# Reading an interface: substitutions in a minibinder against an HxlR-type protein

The target is an HTH hxlR-type domain-containing protein from Eubacteriales: MKKDKEKKKKRSREETASSKSSKDLKKQAAQQEKQPIVSPKEEEKVSENADNADSLLALALSKVGGKWKLRILLALENCAQDALRYGEIKSIVSGITDMMLSQSLRELTADGLIERRQYQEIPPKVEYRLSPSAKGAVPAAQQMAEWAKTF

The starting binder is a minibinder of 68 residues: DDDDFSDSDFYGWVMSYEDDVDPEEVFAQLYSLLSRLSPRRRRRYMRLFRRLFRLRFPRYYRRFFRRW

Co-folded model of the target and the binder:
Amino acid sequence: MKKDKEKKKKRSREETASSKSSKDLKKQAAQQEKQPIVSPKEEEKVSENADNADSLLALALSKVGGKWKLRILLALENCAQDALRYGEIKSIVSGITDMMLSQSLRELTADGLIERRQYQEIPPKVEYRLSPSAKGAVPAAQQMAEWAKTF
Amino acid sequence: DDDDFSDSDFYGWVMSYEDDVDPEEVFAQLYSLLSRLSPRRRRRYMRLFRRLFRLRFPRYYRRFFRRW
């Protein structure tokens, strides 16, 4: 009696986050190399900072842009418990559909901004919580909400 | 009864699996859940699961759920 050769499905280990572009982006100068310094006139630095800010904003929006992701992150930050279940998030983020919520949760998980934890208990229990890397997004979302008070 | 989860939580469980999950693992967890339920709840969640699995894994659905 032979035990079958188990089919392993080790296709992709969580994408193995290899070479995250955000990390390899040599954020600018601090790299110990001399920056290509030119006599900075009073105005040139403003232009350089604007370009760097646009690139960083584009990166941030690639992770948390859209109607739903920042609202989901706020729900997870504001909850009294450590984590929320799917149905709890859905009831807090008014107007979100199951399609949008499940897709947003998968994308936030793939980007490392939330953690999905499935318990092996019966019945299965799945919870979501902020990962440490998402902590910076919460103040940004709160500032957007403050700005909305002027509309 | 077992109100530790709702239909919405069940939806979230099935739909949140990553694309590369082995469907046999999903079925094993489903069967563990079903084994603890009354016959009425078991039938209800099996029906919901078929709908969700078709939505989430349409290619696998055709292989696993022939019309019986």

The site spans target helices bearing Tyr86, Asp98 and Arg106, strands bearing Arg116, Gln118, Val126 and Tyr128, and a loop containing Ile122, Pro123 and Pro124. The binder's first helix lies across the helices and strands, while its second meets the loop. Every residue numbered 85 or higher below belongs to the target, and the rest belong to the binder.

All structures and changes in binding here come from a model's predictions of the interface, not from measurements. Each variant makes one substitution in the template, the best design so far, and is compared with it.

## Asp9→Tyr

Binder Asp9, in the first helix, forms a salt bridge with target Arg85 and a hydrogen bond to the Gly87 backbone. What happens with tyrosine in its place?

Computed binding goes down, and Asp9 stays. The variant cannot be placed reliably on the target. A bulky, neutral ring is probably a poor substitute for a small carboxylate that serves both partners.

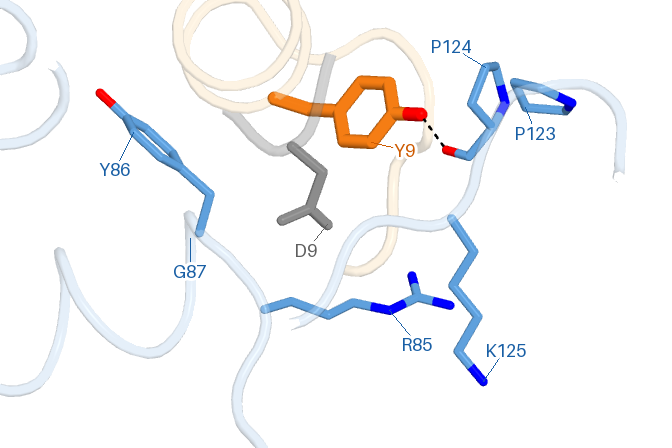
Asp9→Tyr, with the old side chain gray, the new one orange and target residues, including Arg85 and Gly87, blue. Here and below, any dashes link polar atoms that lie close in one sampled model; the text follows the consensus of the predictions, so the two can differ.

## Ser32→Tyr

In the binder's second helix, Ser32 only grazes target Ile122. Does a much larger tyrosine make a difference?

Computed binding stays about level, so the template keeps serine. The ring rests against target Gln120, but this contact apparently adds little.

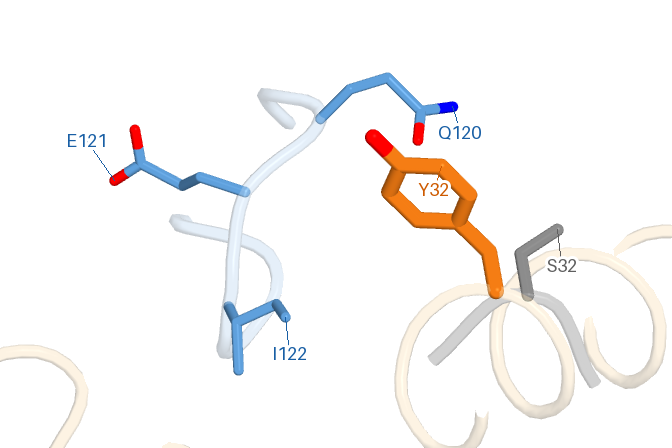
Ser32→Tyr beside target Gln120, Glu121 and Ile122.

## Tyr11→Arg

Binder Tyr11 lies in the first helix, against target Tyr86 and Asp98. How does a positively charged arginine fare here?

There is little change in computed binding, and tyrosine remains. The binder shifts, with arginine touching both neighbors and forming a salt bridge to Asp98. That gain may be offset by the nearby positive charge of target Lys90 and the loss of binder Gln29's hydrogen bond to Gln118.

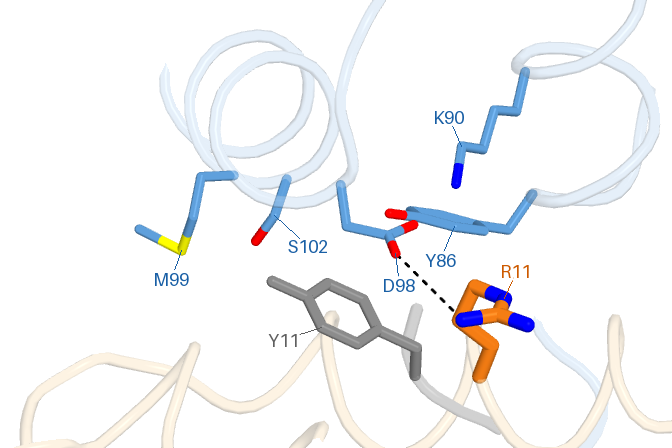
Tyr11→Arg among target Tyr86, Lys90 and Asp98.

## Met15→Ile

Binder Met15, also in the first helix, hydrogen-bonds to target Arg106 through its backbone. Does swapping the side chain for isoleucine matter?

It does: computed binding goes down, and the substitution is dropped. No dependable bound arrangement emerges. Isoleucine branches next to the backbone and may fit this helical position less easily than flexible methionine.

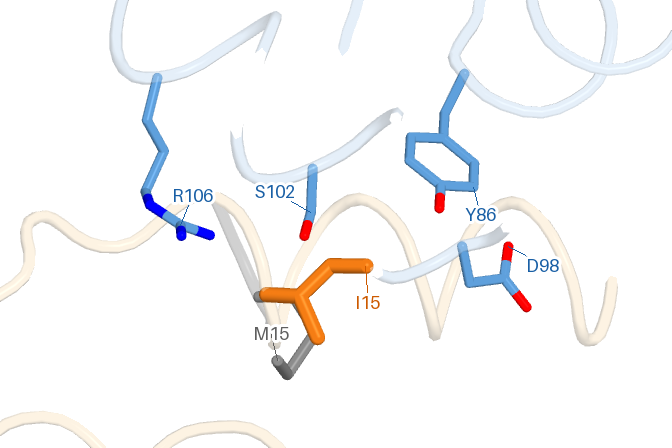
Met15→Ile near target Tyr86, Ser102 and Arg106.

## Arg56→Gln

Arg56, in the binder's third helix, sits close to another positive residue, target Arg106. What comes of replacing it with neutral glutamine?

Computed binding goes down, so arginine stays. The variant's position on the target is uncertain, and the contacts do not explain the loss, since removing a repulsion would ordinarily help.

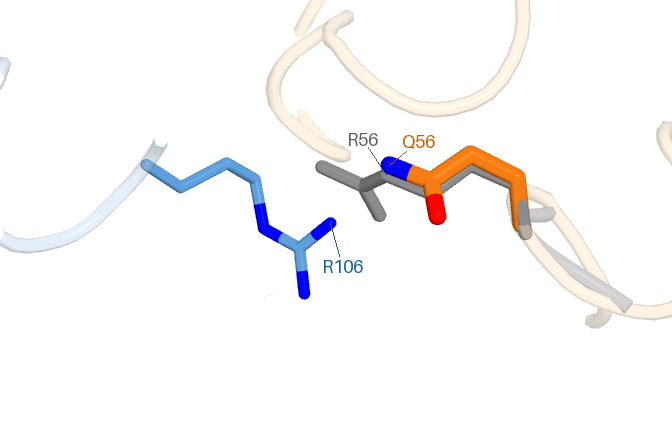
Arg56→Gln near target Arg106, with the variant laid onto the earlier design's pose.

## Leu33→Glu

From the second helix, binder Leu33 nestles against target Ile122, Pro123 and Pro124. How does this loop respond to glutamate?

Down goes computed binding, and the template keeps leucine. The prediction settles on no clear placement. The likely problem is a charge pressed against nonpolar side chains that cannot replace its surrounding water.

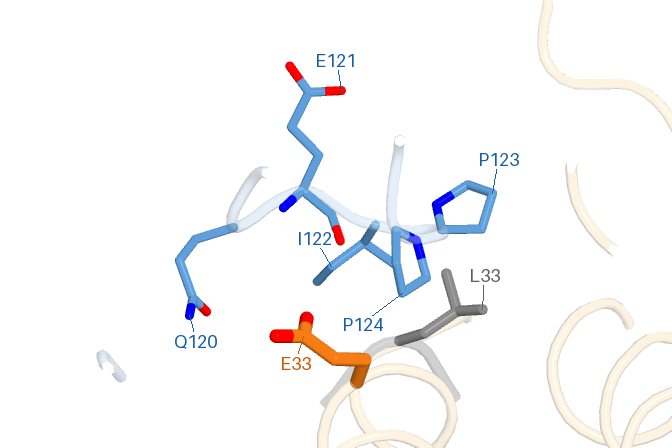
Leu33→Glu at the target loop containing Ile122, Pro123 and Pro124.

## Met15→Asp

Target Arg106, the backbone partner of binder Met15, is positively charged. What if the methionine becomes a negative aspartate?

Computed binding goes down, leaving Met15 in place. The modelled complex is too uncertain to show any salt bridge. Like isoleucine, aspartate lacks methionine's slender reach, and its low preference for helices may add to the cost.

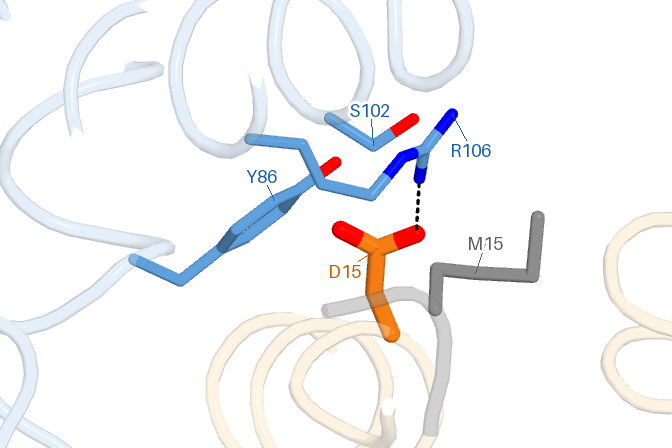
Met15→Asp with target Tyr86, Ser102 and Arg106.

## Trp13→Leu

Trp13, in the binder's first helix, hydrogen-bonds to target Gln118 and leans on Pro124 and Val126. What does the smaller, wholly nonpolar leucine do?

Computed binding goes up, and this variant becomes the template. Leu13 touches the same target residues, and its backbone hydrogen-bonds to Arg116. Elsewhere, binder Phe5, Ser16 and Leu37 gain packing against Pro124, Tyr128 and Pro123, respectively. Removing the bulky ring seems to let the surfaces settle closer.

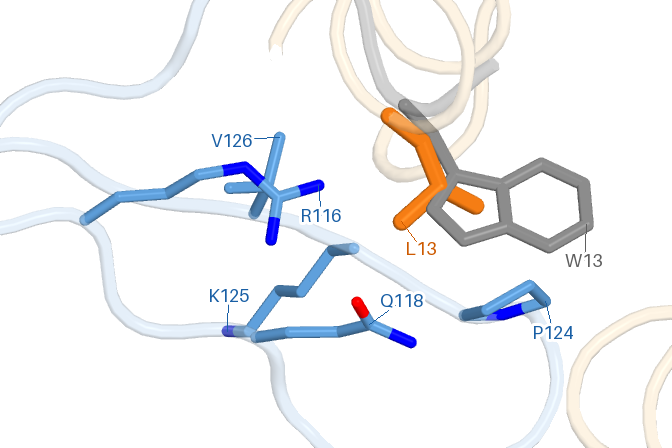
Trp13→Leu facing target Arg116, Gln118, Pro124 and Val126.

## Tyr11→Ile

Binder Tyr11 spans target Tyr86 and Asp98. How does isoleucine compare in the new template?

With isoleucine, computed binding goes down, so tyrosine is retained. Ile11 still meets Asp98 but loses Tyr86. Arginine touches both and holds level, which suggests that reach matters here.

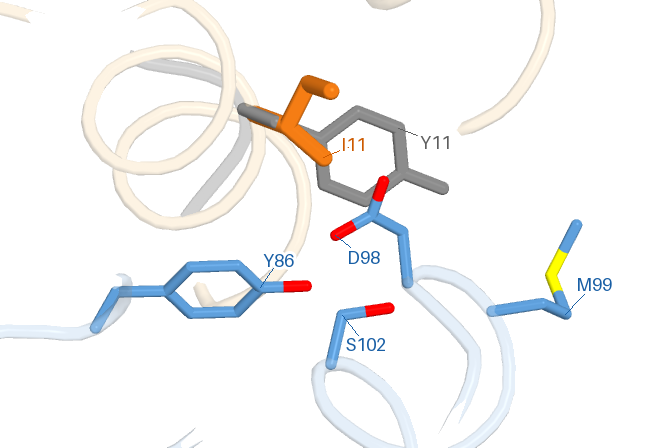
Tyr11→Ile beside target Tyr86 and Asp98.

## Ser8→Asp

Binder Ser8, early in the first helix, only brushes target Tyr86, Gly87, Lys90 and Asp98. With both kinds of charge nearby, what does aspartate bring?

Computed binding goes up, and Asp8 joins Leu13 in the template. It lies against Lys90 and forms a salt bridge with it, which presumably outweighs both the nearby negative Asp98 and a lost backbone hydrogen bond from binder Asp4 to Arg85.

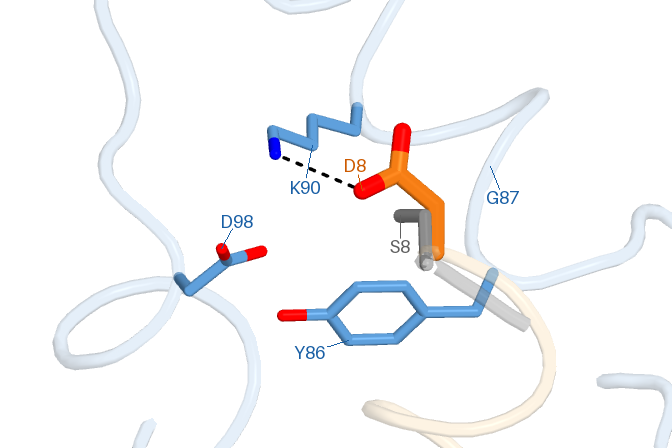
Ser8→Asp with target Tyr86, Gly87, Lys90 and Asp98.

## Leu13→Tyr

Binder Leu13 contacts target Gln118, Pro124 and Val126, with its backbone bonded to Arg116. Where does tyrosine, between leucine and tryptophan in size, land?

Computed binding goes down, and leucine stays. Tyrosine keeps those contacts and adds Lys125, but the binder shifts: Gly12 loses its backbone hydrogen bond to Tyr128, and Leu37 leaves Pro123. As with tryptophan, a large ring appears to compromise the surrounding fit.

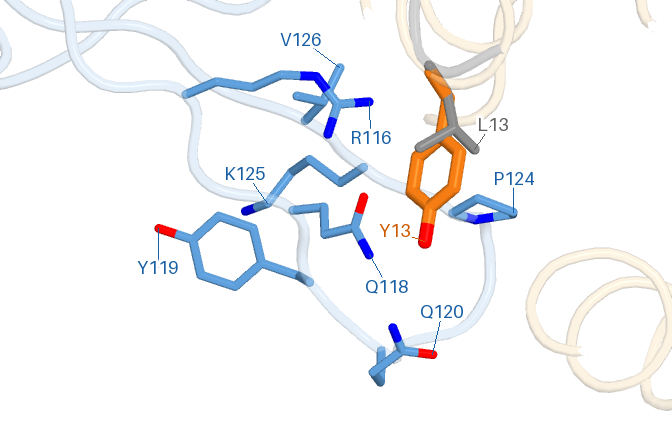
Leu13→Tyr among target Gln118, Pro124, Lys125 and Val126.

## Leu34→Val

Leu34 reaches from the binder's second helix to target Pro124. What follows from shortening it to valine?

The result is that computed binding goes down, and the template is unchanged. Valine makes no lasting target contact, and binder Gln29 loses its hydrogen bond to Gln118. Gains elsewhere, including a salt bridge from binder Asp19 to Arg106, evidently fail to compensate.

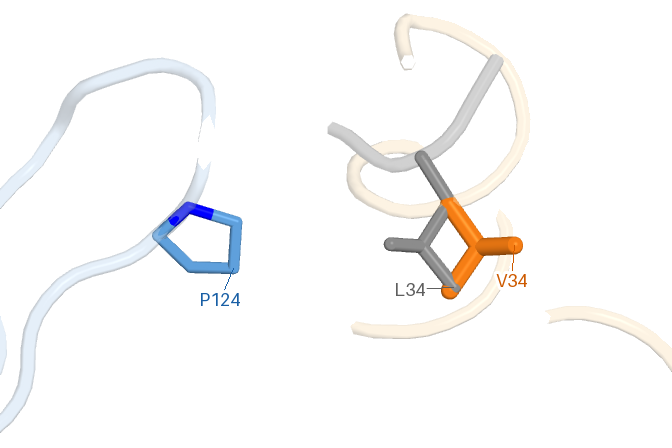
Leu34→Val next to target Pro124.

## Gln29→Arg

Binder Gln29, in the second helix, hydrogen-bonds to target Gln118. How does the longer, charged arginine do?

Computed binding goes down, so glutamine is kept. Arginine touches Gln118 without the hydrogen bond. Although the salt bridge from binder Asp19 to Arg106 appears again, the neutral amide pairing may be worth more.

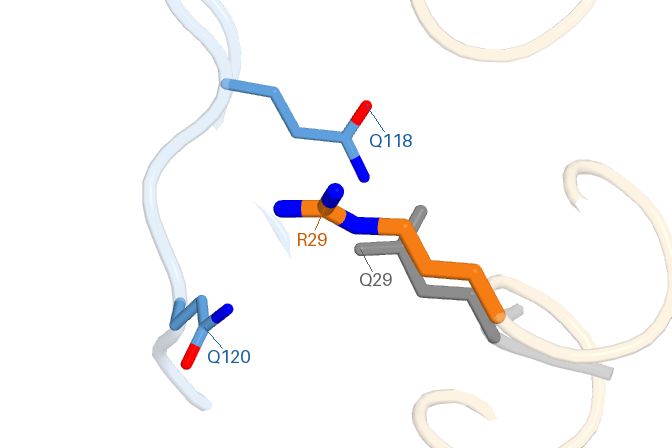
Gln29→Arg beside target Gln118 and Gln120.

## Asp8→Phe

Binder Asp8 pairs with target Lys90 but sits near the like-charged Asp98. What happens when phenylalanine removes both the attraction and the repulsion?

On balance computed binding goes down, and Asp8 remains. The ring lies against Tyr86 and Lys90. Since aspartate outperforms both serine and phenylalanine, the salt bridge is the likely source of its advantage.

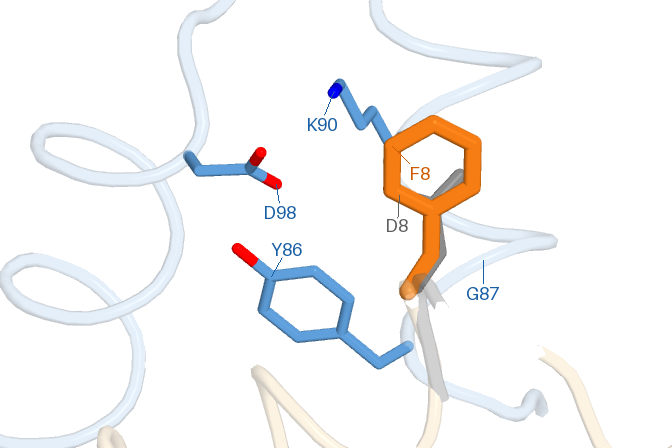
Asp8→Phe near target Tyr86, Lys90 and Asp98.

## Ser16→Thr

At the end of the first helix, binder Ser16 hydrogen-bonds to target Arg116 and Tyr128 and rests on the latter. Does threonine's extra methyl group change anything?

Computed binding goes up, and Thr16 is carried forward. It preserves those interactions, adds a backbone hydrogen bond to Arg116, and fits against Tyr86, Ser102 and Leu105. The methyl probably fills spare room while the hydroxyl keeps its partners.

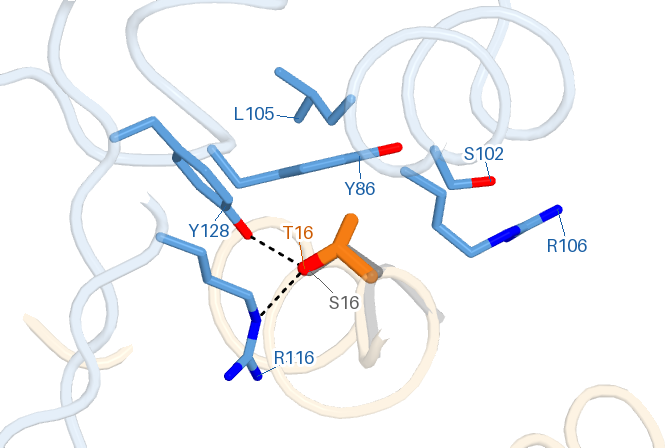
Ser16→Thr amid target Tyr86, Ser102, Leu105, Arg116 and Tyr128.

## Glu18→Pro

Binder Glu18, in the loop after the first helix, touches target Thr109. What is the effect of a rigid proline?

Computed binding hardly moves, and the template keeps glutamate. Proline just skims Arg116, while binder Tyr17 gains packing against Gln118. The Thr109 contact thus looks minor or replaceable.

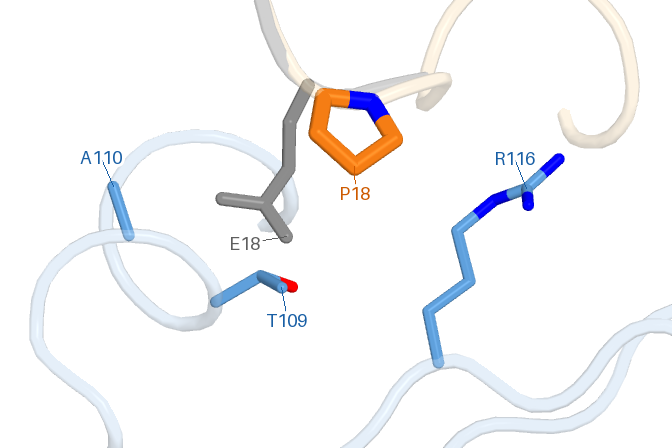
Glu18→Pro near target Thr109, Ala110 and Arg116.

## Met15→Leu

Binder Met15 still makes its backbone hydrogen bond to target Arg106. How does leucine, similar in size and comfortable in helices, perform?

Once more computed binding goes down, and methionine stays. Leucine keeps the bond and touches Ser102, but binder Asp8 and Asp9 lose packing against Lys90 and Arg85, and Asp9 loses its hydrogen bond to Gly87. Isoleucine, aspartate and leucine all branch, so an unbranched chain may seat this helix better.

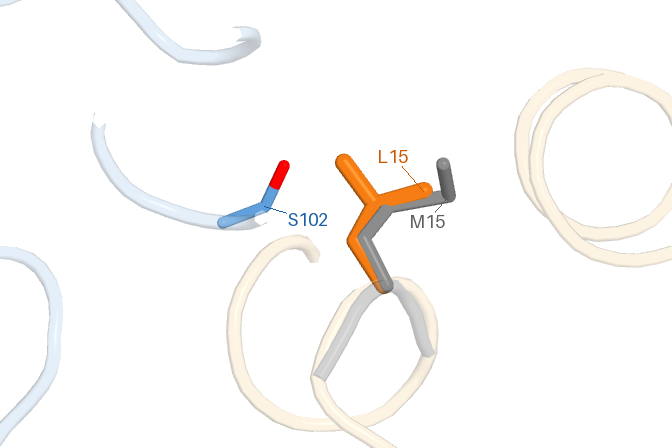
Met15→Leu beside target Ser102.

## Tyr11→Ala

Binder Tyr11 continues to cover target Tyr86 and Asp98. What if it is trimmed to alanine?

Computed binding goes down sharply, and the template keeps its tyrosine. Alanine touches only Tyr86, binder Asp8 no longer presses against Lys90, and Asp9 loses its hydrogen bond to Gly87. Together with the arginine and isoleucine variants, this suggests that a long side chain braces this part of the interface.

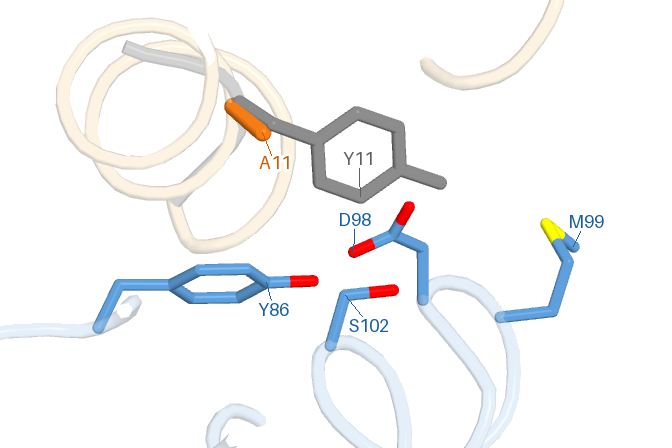
Tyr11→Ala facing target Tyr86, Asp98, Met99 and Ser102.

## Ser6→Asp

Binder Ser6, in the loop before the first helix, has no consistent contact with the target. Does a negative charge here have any effect?

Computed binding is essentially unchanged, so serine remains. Aspartate makes only glancing contact with target Arg85, probably too little for a useful charge pair.

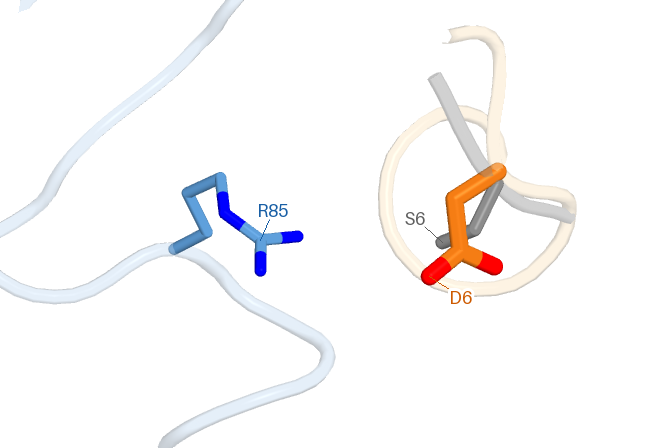
Ser6→Asp near target Arg85.

## The resulting design and what the target wants

The best design carries Ser8→Asp, Trp13→Leu and Ser16→Thr: DDDDFSDDDFYGLVMTYEDDVDPEEVFAQLYSLLSRLSPRRRRRYMRLFRRLFRLRFPRYYRRFFRRW

Its computed binding is far better than that of the starting binder, and its interface is predicted with confidence.

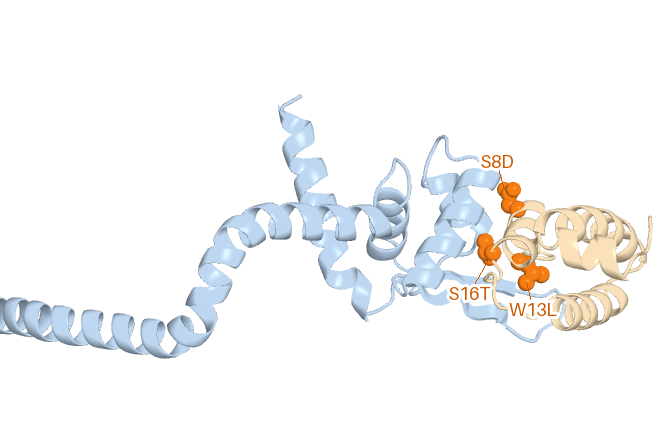
The whole final complex, with the target pale blue, the binder pale orange and the side chains that differ from the start as orange spheres.

The binder's first helix carries most of the interface. There the predictions favor aspartates at positions 8 and 9, paired with target Lys90 and Arg85, and a long side chain at 11 that reaches both Tyr86 and Asp98. They prefer leucine at 13 against Gln118, Pro124 and Val126, flexible methionine at 15, and threonine at 16, which combines close packing with hydrogen bonds to Arg116 and Tyr128.

In the second helix, they favor leucines at 33 and 34, facing the target's nonpolar loop, and glutamine at 29, whose hydrogen bond goes to Gln118 in earlier templates and Gln120 in the final design. Arginine is also preferred to glutamine at binder position 56, for reasons that remain unclear.

The predictions argue against large rings at binder positions 8, 9 and 13, short side chains at 11 and 34, branched ones at 15, arginine at 29 and a negative charge at 33. The substitutions tried at 6, 18 and 32 make little difference. Overall, they favor side chains that add a close fit or a well-placed charge pair while leaving the first helix's hydrogen bonds to Gly87, Arg116 and Tyr128 intact.